A glutamate on a helix of the target, nucleoside 2-deoxyribosyltransferase from Thermodesulfobacteriota, lies amid a site that extends across neighboring strands and loops. The starting design is a 64-residue helical minibinder. No binder here was made or assayed, so all structures and binding effects are predictions.

Target sequence: MRFRTKMYKVYLASPLGFSPELKSYRDEIKSRLSELGCAVLDPWEGPFRPAIEEASEVQDWSARTAAFKQIATQIGKANEEMIRCCDLVLGVLDGSEVDSGTASEIGFAAALGKKCYGLRTDFRNCGDFDGIPINLQVLYWIESSGGRLFGRIEEISLP

Starting binder: NKYREYGRILEETREAILDDDFDLAEKLVKKGKEAVKGEDDVESFYFKQQIKNLEFIANQLKKQ

Folding the sequences together gives this model.
Amino acid sequence: MRFRTKMYKVYLASPLGFSPELKSYRDEIKSRLSELGCAVLDPWEGPFRPAIEEASEVQDWSARTAAFKQIATQIGKANEEMIRCCDLVLGVLDGSEVDSGTASEIGFAAALGKKCYGLRTDFRNCGDFDGIPINLQVLYWIESSGGRLFGRIEEISLP
Amino acid sequence: NKYREYGRILEETREAILDDDFDLAEKLVKKGKEAVKGEDDVESFYFKQQIKNLEFIANQLKKQ
């Protein structure tokens, strides 16, 4: 068991909130991070759902698309701020390819000097060459930041 | 100028949050809300949004 003088803050970069059926998987990941003594910044816990629902009911196409553009900008700024306020990033990298939002957030965080980690429980490799597990640039950002990939939730270990 | 002050408030609030100094973060959020009060330009609108984002982040972290 580790003792810390301050709470490590982990930004959970993931596409998992797009699918309500993946909530339990998200919760499992957060539970593991809590076991490690970390606080979680999950972009999917943001306050944007009511605004999204309201915009989706706007009948006029022009007004609906303008409302969604404003919401998208607000979400982007909120996510930027969460990354700036974190100590570490954990990206969820499951799937036939790394989600573009997740990849973008890892690149931004690495450029800010944040240590970036990945969780890929998907056994399929989706990288650019044989034996490369994910997109080579995402892998580079993770490793060059001083982080690594984990293959299972229970293997997650943070400094 | 007011835009430099906005930047300082944002940076100091982030640092307070990173240091788990949520009392200071709250004071700085209030300072930011006062600094933007009555301002209606585009940059002040975005600063107001970022102050609210920091408030939300601080509150989420305090729960944990």

The glutamate, target Glu81, forms a salt bridge with binder Arg14 and a hydrogen bond with binder Gln50. The binder's first helix and following loop reach target Lys6, Met7, Lys9 and Cys85, while its third helix runs from target Lys77 toward Leu41 and Ala39. Each mutant carries script-chosen substitutions in the binder and is compared with the running best, initially the starting design.

In simulations of the complex, the L61Y/Q64L mutant is predicted to bind far less favorably than the running best. Binder Leu61, late in the third helix, rests against target Met7, Lys9 and Leu41, and the terminal Gln64 hydrogen-bonds to the backbone of target Val40. Tyrosine adds bulk and leucine removes a polar side chain, but the mutant cannot be placed reliably, leaving the cause open.

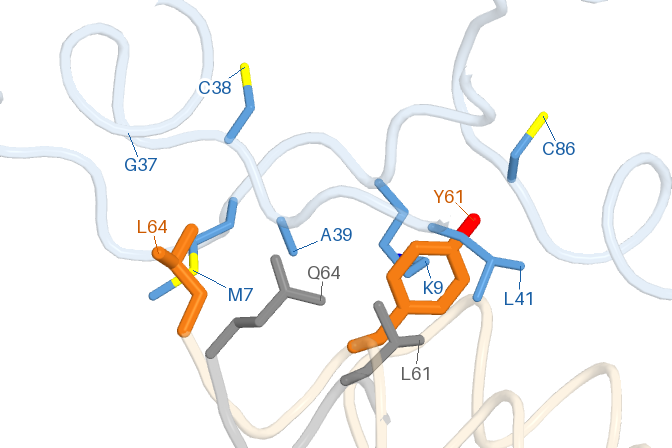
L61Y/Q64L near target Met7, Lys9, Ala39 and Leu41, with old side chains gray, new ones orange and target residues blue. The close-ups each come from a single predicted structure, whose polar contacts are dashed; only those that persist from model to model count as bonds in the text.

Computed scoring of R14Y/I57V places it far below the running best. Tyrosine cannot reproduce the salt bridge from binder Arg14, in the first helix, to target Glu81. Valine shortens binder Ile57, which sits in the third helix against target Leu41, Glu81, Met82 and Cys85. Either change could matter, and no dependable binding arrangement emerges.

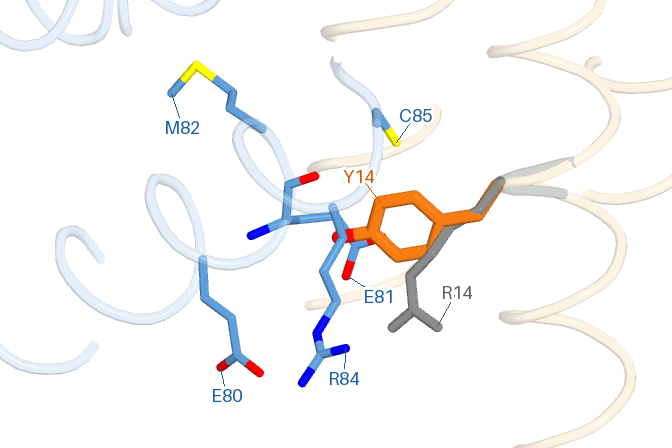
R14Y overlaid on the earlier design's pose, near target Glu81, Arg84 and Cys85.

Following L10A/L18R, the complex shows improved predicted binding. Binder position 10 stays clear of the target. Arg18, in the first helix, keeps the leucine's backbone hydrogen bonds to target Lys6 and Lys9 and its contact with Cys85, gives up Cys86, and adds a hydrogen bond to the backbone of Arg84. That bond plausibly outweighs the nearby positive charge of target Lys114 and some lost contact with Met7 and Leu41, though L10A may contribute. Both substitutions are carried forward.

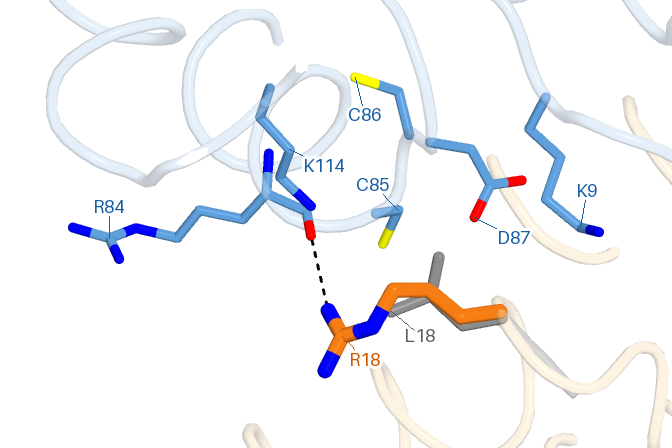
L18R beside target Lys9, Arg84, Cys85 and Lys114.

D20N/A58L is predicted to make the binder much tighter than the running best. In the binder's loop, Asn20 replaces the aspartate's salt bridge to target Lys9 with a hydrogen bond and still bonds to the Met7 backbone. Binder Ile17 gains a backbone hydrogen bond and close contact with Lys9, and binder Phe22 regains Met7. The neutral amide may let this region seat better, or Leu58, which makes no lasting target contact, may brace the fold. The running best now carries L10A/L18R/D20N/A58L.

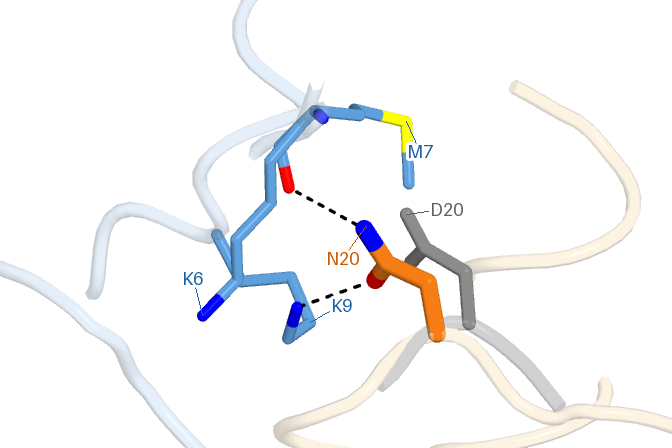
D20N beside target Lys6, Met7 and Lys9.

The F56Y/L61Q mutant is dropped, being predicted to bind far worse. Binder Tyr56, in the third helix, keeps the phenylalanine's contact with target Gly46 and Pro47 and hydrogen-bonds to the Glu45 backbone. Binder Gln61 bonds to target Lys9 and the Val40 backbone, but binder Ile17 and Arg18 lose their backbone bonds to Lys9. The glutamine may compete for this lysine, so that new hydrogen bonds displace more useful ones.

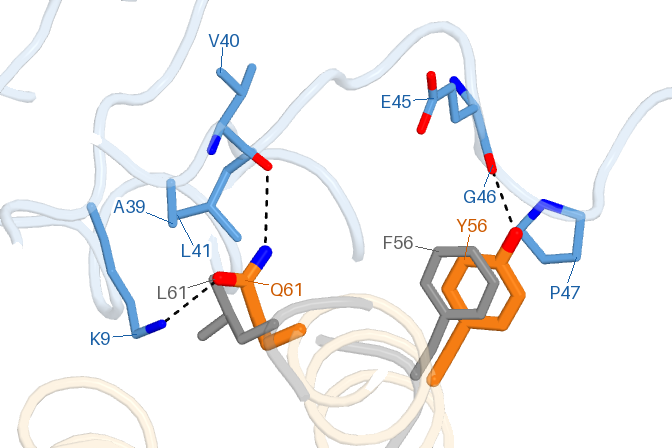
F56Y/L61Q with target Lys9, Val40, Leu41, Glu45, Gly46 and Pro47.

When simulated with the target, the L54F/I57E mutant is expected to bind far less favorably than the running best. The binder adopts a different pose, in which position 54 leaves target Glu81 and position 57 leaves Leu41, Glu81, Met82 and Cys85. A carboxylate probably suits this largely nonpolar patch poorly, particularly beside the negative charge of Glu81.

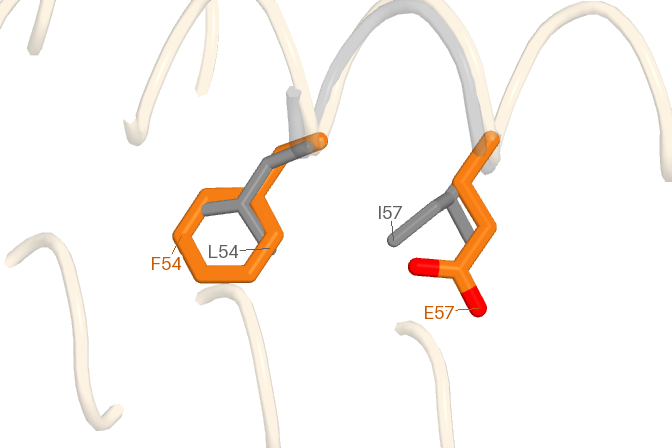
L54F/I57E with the old binder overlaid on the new pose and no target residue near enough to draw.

Scoring of R14F/I17A predicts binding far below that of the running best. Phenylalanine removes the charge that pairs binder position 14 with target Glu81, while alanine trims the first-helix side chain lying against target Lys9 and Cys85. The modelled complex is too uncertain to show which loss matters more.

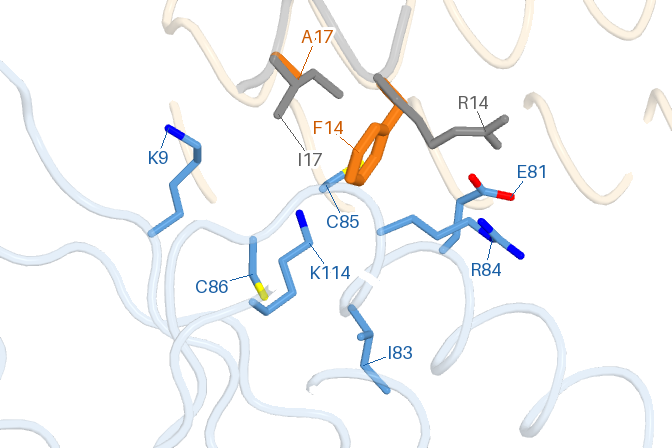
R14F/I17A overlaid on the earlier design's pose, near target Lys9, Glu81, Arg84 and Cys85.

After F22L/Y46F, the complex shows impaired computed binding. Binder Phe22, in the second helix, lies against target Met7, but the smaller leucine does not hold that contact. In the third helix, removing the hydroxyl of binder Tyr46 leaves a ring that only grazes target Lys77. Both edges of the interface appear to need the reach of the original side chains.

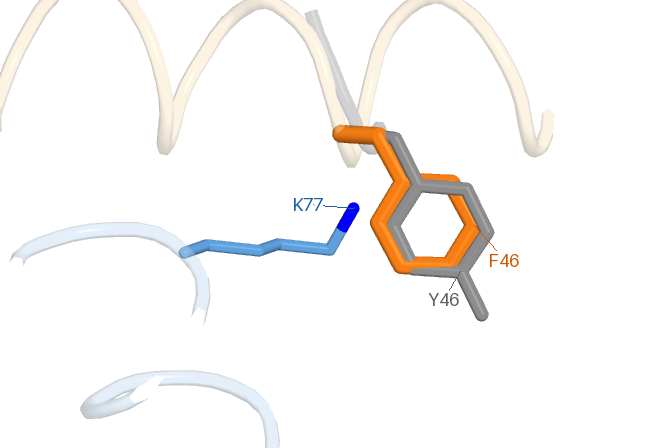
Y46F beside target Lys77.

F22I/I57A is expected to make the binder much looser than the running best. The pose changes, with binder Ile22 away from target Met7 and binder Ala57 away from the patch around target Met82 and Cys85. Alanine introduces no charge, which suggests that lost nonpolar bulk can also unseat the binder, although F22I may share responsibility.

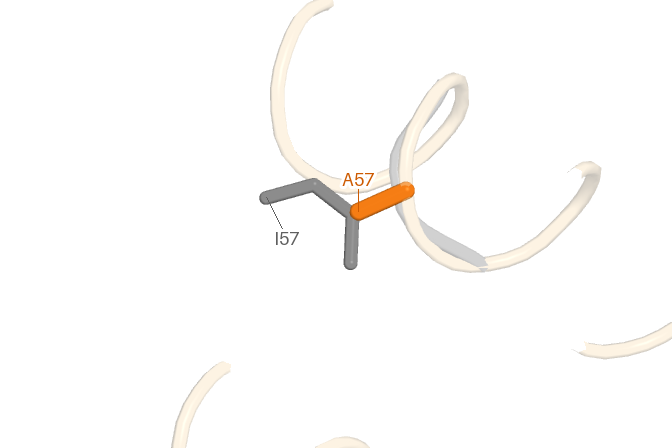
I57A with the old binder overlaid on the new pose and no target residue close enough to show.

The Q50H/N53H mutant is predicted to bind worse and is set aside. Both positions lie in the binder's third helix. His50 preserves the hydrogen bond to target Glu81, while His53 keeps target Ala78, leaves Glu81, meets Lys77 and bonds to Gln74. These contacts do not clearly explain the decline, though rigid rings may fit less well than the amides.

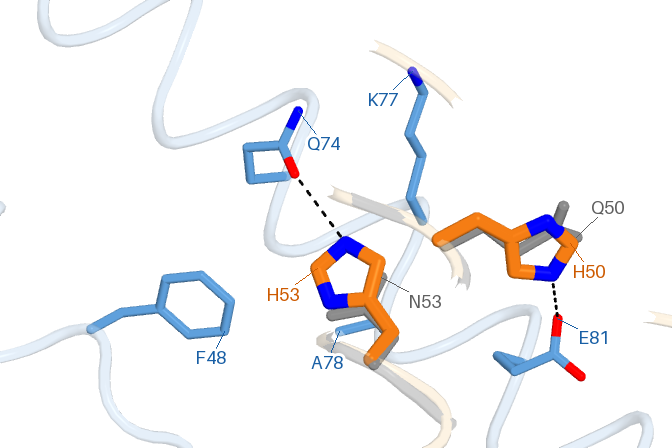
Q50H/N53H among target Gln74, Lys77, Ala78 and Glu81.

In simulations, the R14K/Y46L mutant is predicted to bind less favorably than the running best. Binder Lys14 retains the salt bridge to target Glu81, but where arginine lay against target Arg84, lysine merely brings a like charge close. Binder Leu46 scarcely reaches target Lys77. Positive charge alone may be insufficient at position 14, although the weaker contact at 46 could also account for the result.

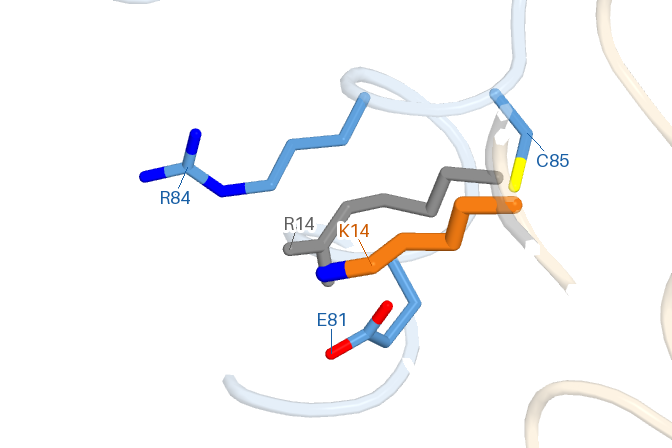
R14K beside target Glu81, Arg84 and Cys85.

Computed scoring puts N53W/L54R far below the running best. Binder Trp53 extends to target Pro47 and Phe48, and binder Arg54 turns the leucine's contact with target Glu81 into a salt bridge. Meanwhile, binder Arg14 loses Glu81, Arg84 and Cys85. The new arginine appears to displace an established partner of the glutamate, possibly helped by the tryptophan's bulk.

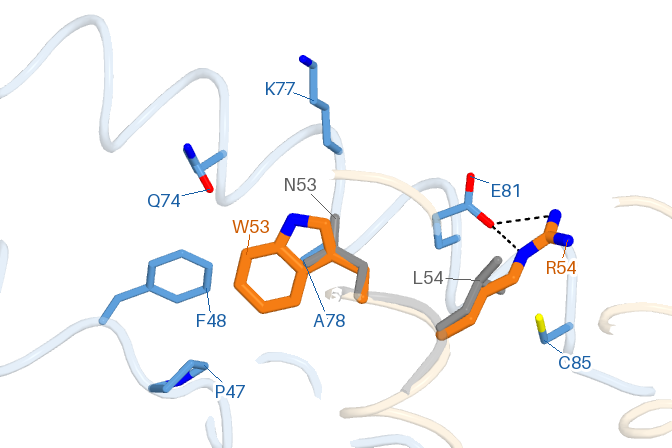
N53W/L54R with target Pro47, Phe48, Ala78 and Glu81.

Following I17L/Q64R, predicted binding is severely impaired. Binder Leu17 keeps its backbone bond to target Lys9 but loses the isoleucine's snug contact with Lys9 and Cys85, suggesting that branching matters here. Binder Arg64 reaches target Met7 and exchanges the backbone bond to Val40 for one to Gly37. Binder Ile57 also slips off target Leu41.

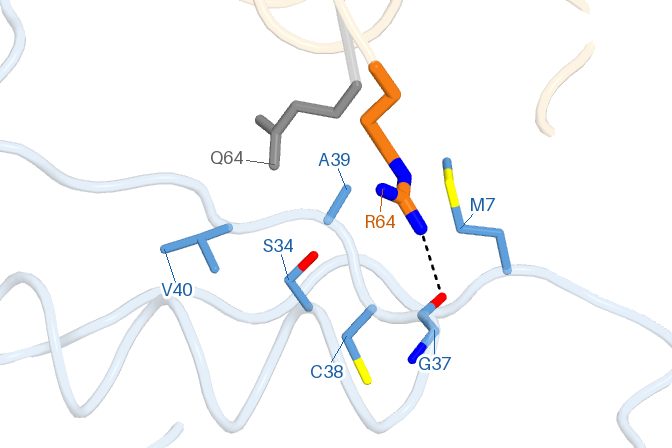
Q64R near target Met7, Gly37, Ala39 and Val40.

Y46W/L61Y is expected to loosen binding greatly relative to the running best. Binder Trp46 adds target Thr73 to its Lys77 contact, and binder Tyr61 adds target Ala39 to Lys9 and Leu41. The broader contacts do not explain the loss. L61Y also appears in the first mutant, which hints that a large ring is poorly accommodated against these strands.

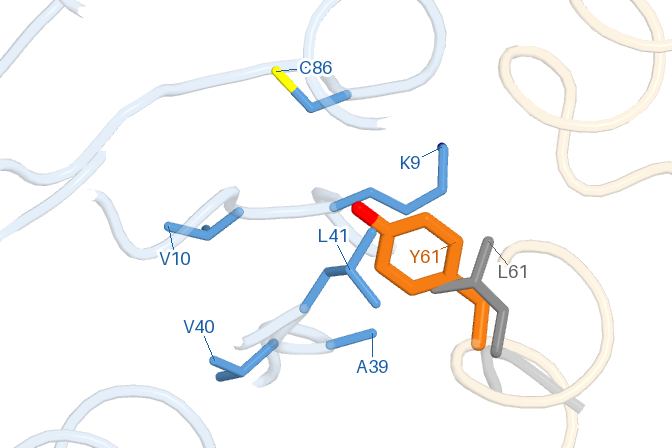
L61Y against target Lys9, Ala39 and Leu41.

The F45R/L54F mutant brings no appreciable gain or loss in predicted binding and is not retained. Binder position 45, in the third helix, gives up only a glancing contact with target Gln70, and Phe54 rests on target Glu81 as leucine does. Binder Gln50 loses its bond to Glu81 and Ile57 loses target Leu41, perhaps offset by binder Gln60 engaging Leu41 and the Asp42 backbone. This tolerance of L54F points to I57E as the likelier cause of the earlier L54F/I57E result.

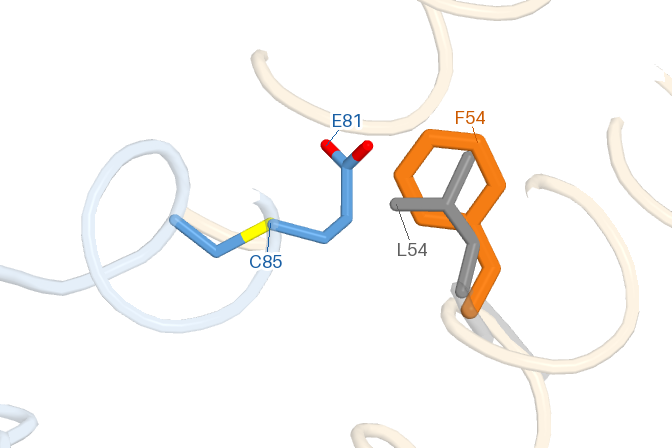
L54F beside target Glu81 and Cys85.

In the simulated complex, the E15K/Q64R mutant is predicted to bind less favorably than the running best. Binder position 15, in the first helix, has no persistent target contact as either residue. Binder Arg64 again abandons the target Val40 backbone, this time bonding to those of Gly37 and Cys38. Glutamine's shorter reach may suit the strand better, though the charge reversal at 15 could act indirectly.

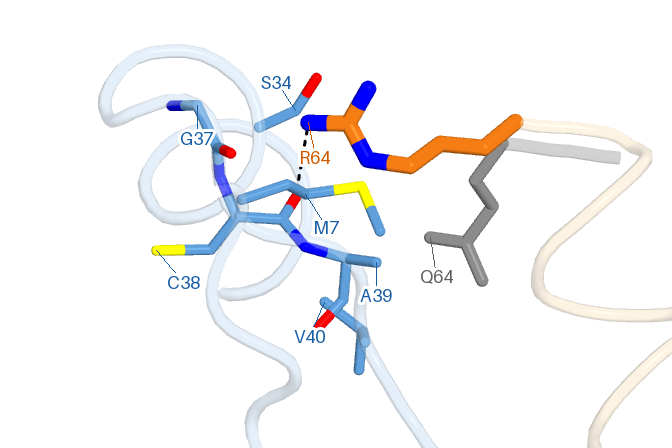
Q64R with target Met7, Gly37, Cys38, Ala39 and Val40.

Scoring of R18K/N20D places its predicted binding below the running best. Binder Lys18 lacks the arginine's hydrogen bonds to target Lys9 and the Arg84 backbone, yet remains near the like charge of Lys114. Binder Asp20 restores the salt bridge to Lys9 but loses the Met7 backbone bond. The result is consistent with this region favoring a hydrogen-bond network over a simple charge pair.

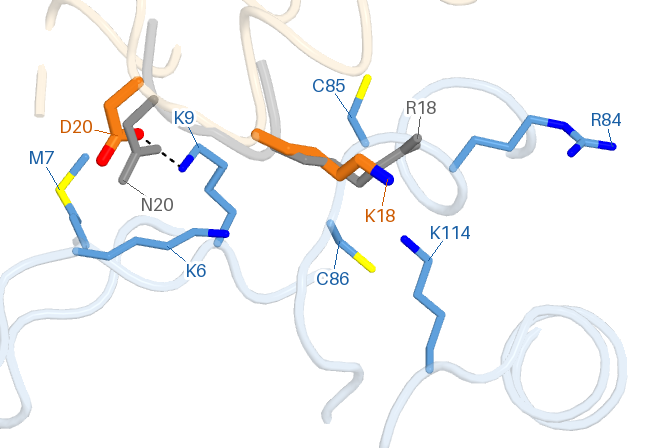
R18K/N20D among target Lys6, Met7, Lys9, Arg84 and Lys114.

With F22W/L54K, the complex shows greatly impaired predicted binding. Tryptophan enlarges the binder ring that meets target Met7, and lysine puts another positive charge beside target Glu81, as L54R does. Crowding or competition with binder Arg14 is conceivable, but no trustworthy pose is available to distinguish them.

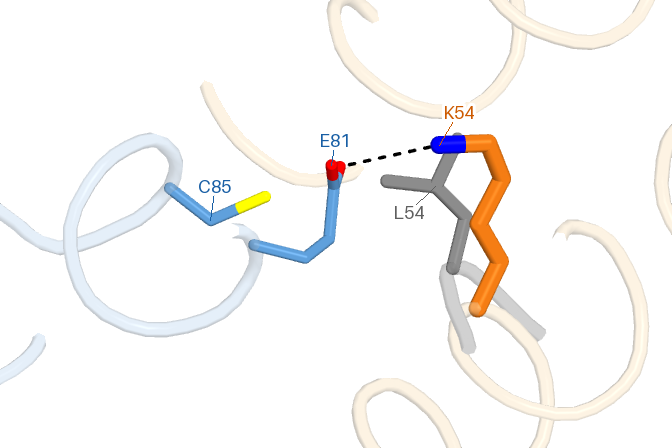
L54K near target Glu81 and Cys85.

The best design overall is L10A/L18R/D20N/A58L, which has a confidently modelled interface and is predicted to bind far better than the starting design.

Final binder: NKYREYGRIAEETREAIRDNDFDLAEKLVKKGKEAVKGEDDVESFYFKQQIKNLEFILNQLKKQ

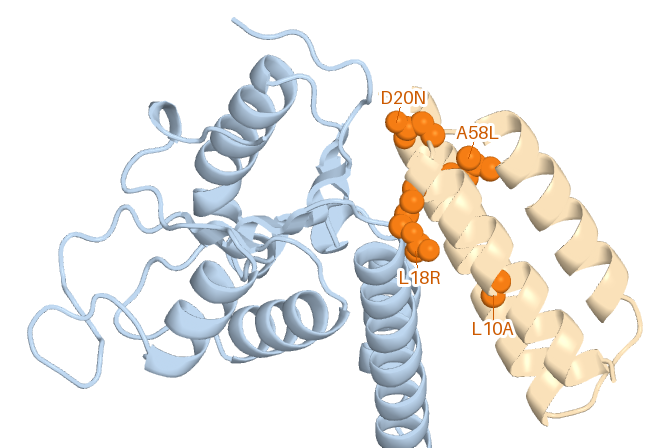
The final complex, with the target pale blue, the binder pale orange and side chains that differ from the start as orange spheres.

The predictions favor an interface centered on target Glu81 and the adjacent nonpolar patch, although paired substitutions make individual preferences inferences. On the binder, this means arginine at 14 for the salt bridge, isoleucine at 57 against target Leu41, Met82 and Cys85, amides at 50 and 53, and leucine or phenylalanine at 54. Around target Lys9, the models prefer binder Ile17 for its shape, Arg18 and Asn20 for hydrogen bonds to the target backbone, and nonpolar Leu61. Binder Phe22, Tyr46, Phe56 and Gln64 hold the edges at target Met7, Lys77, Pro47 and Val40, respectively, while Ala10 and Leu58 accompany the gains without contacting the target.

The predictions disfavor losing the arginine at binder position 14, shrinking or charging 57, adding positive charge at 54, placing tyrosine or glutamine at 61, and lengthening 64 to arginine. Extra contacts alone do not reliably improve modelled binding, especially when they displace the existing partners of target Glu81 or Lys9.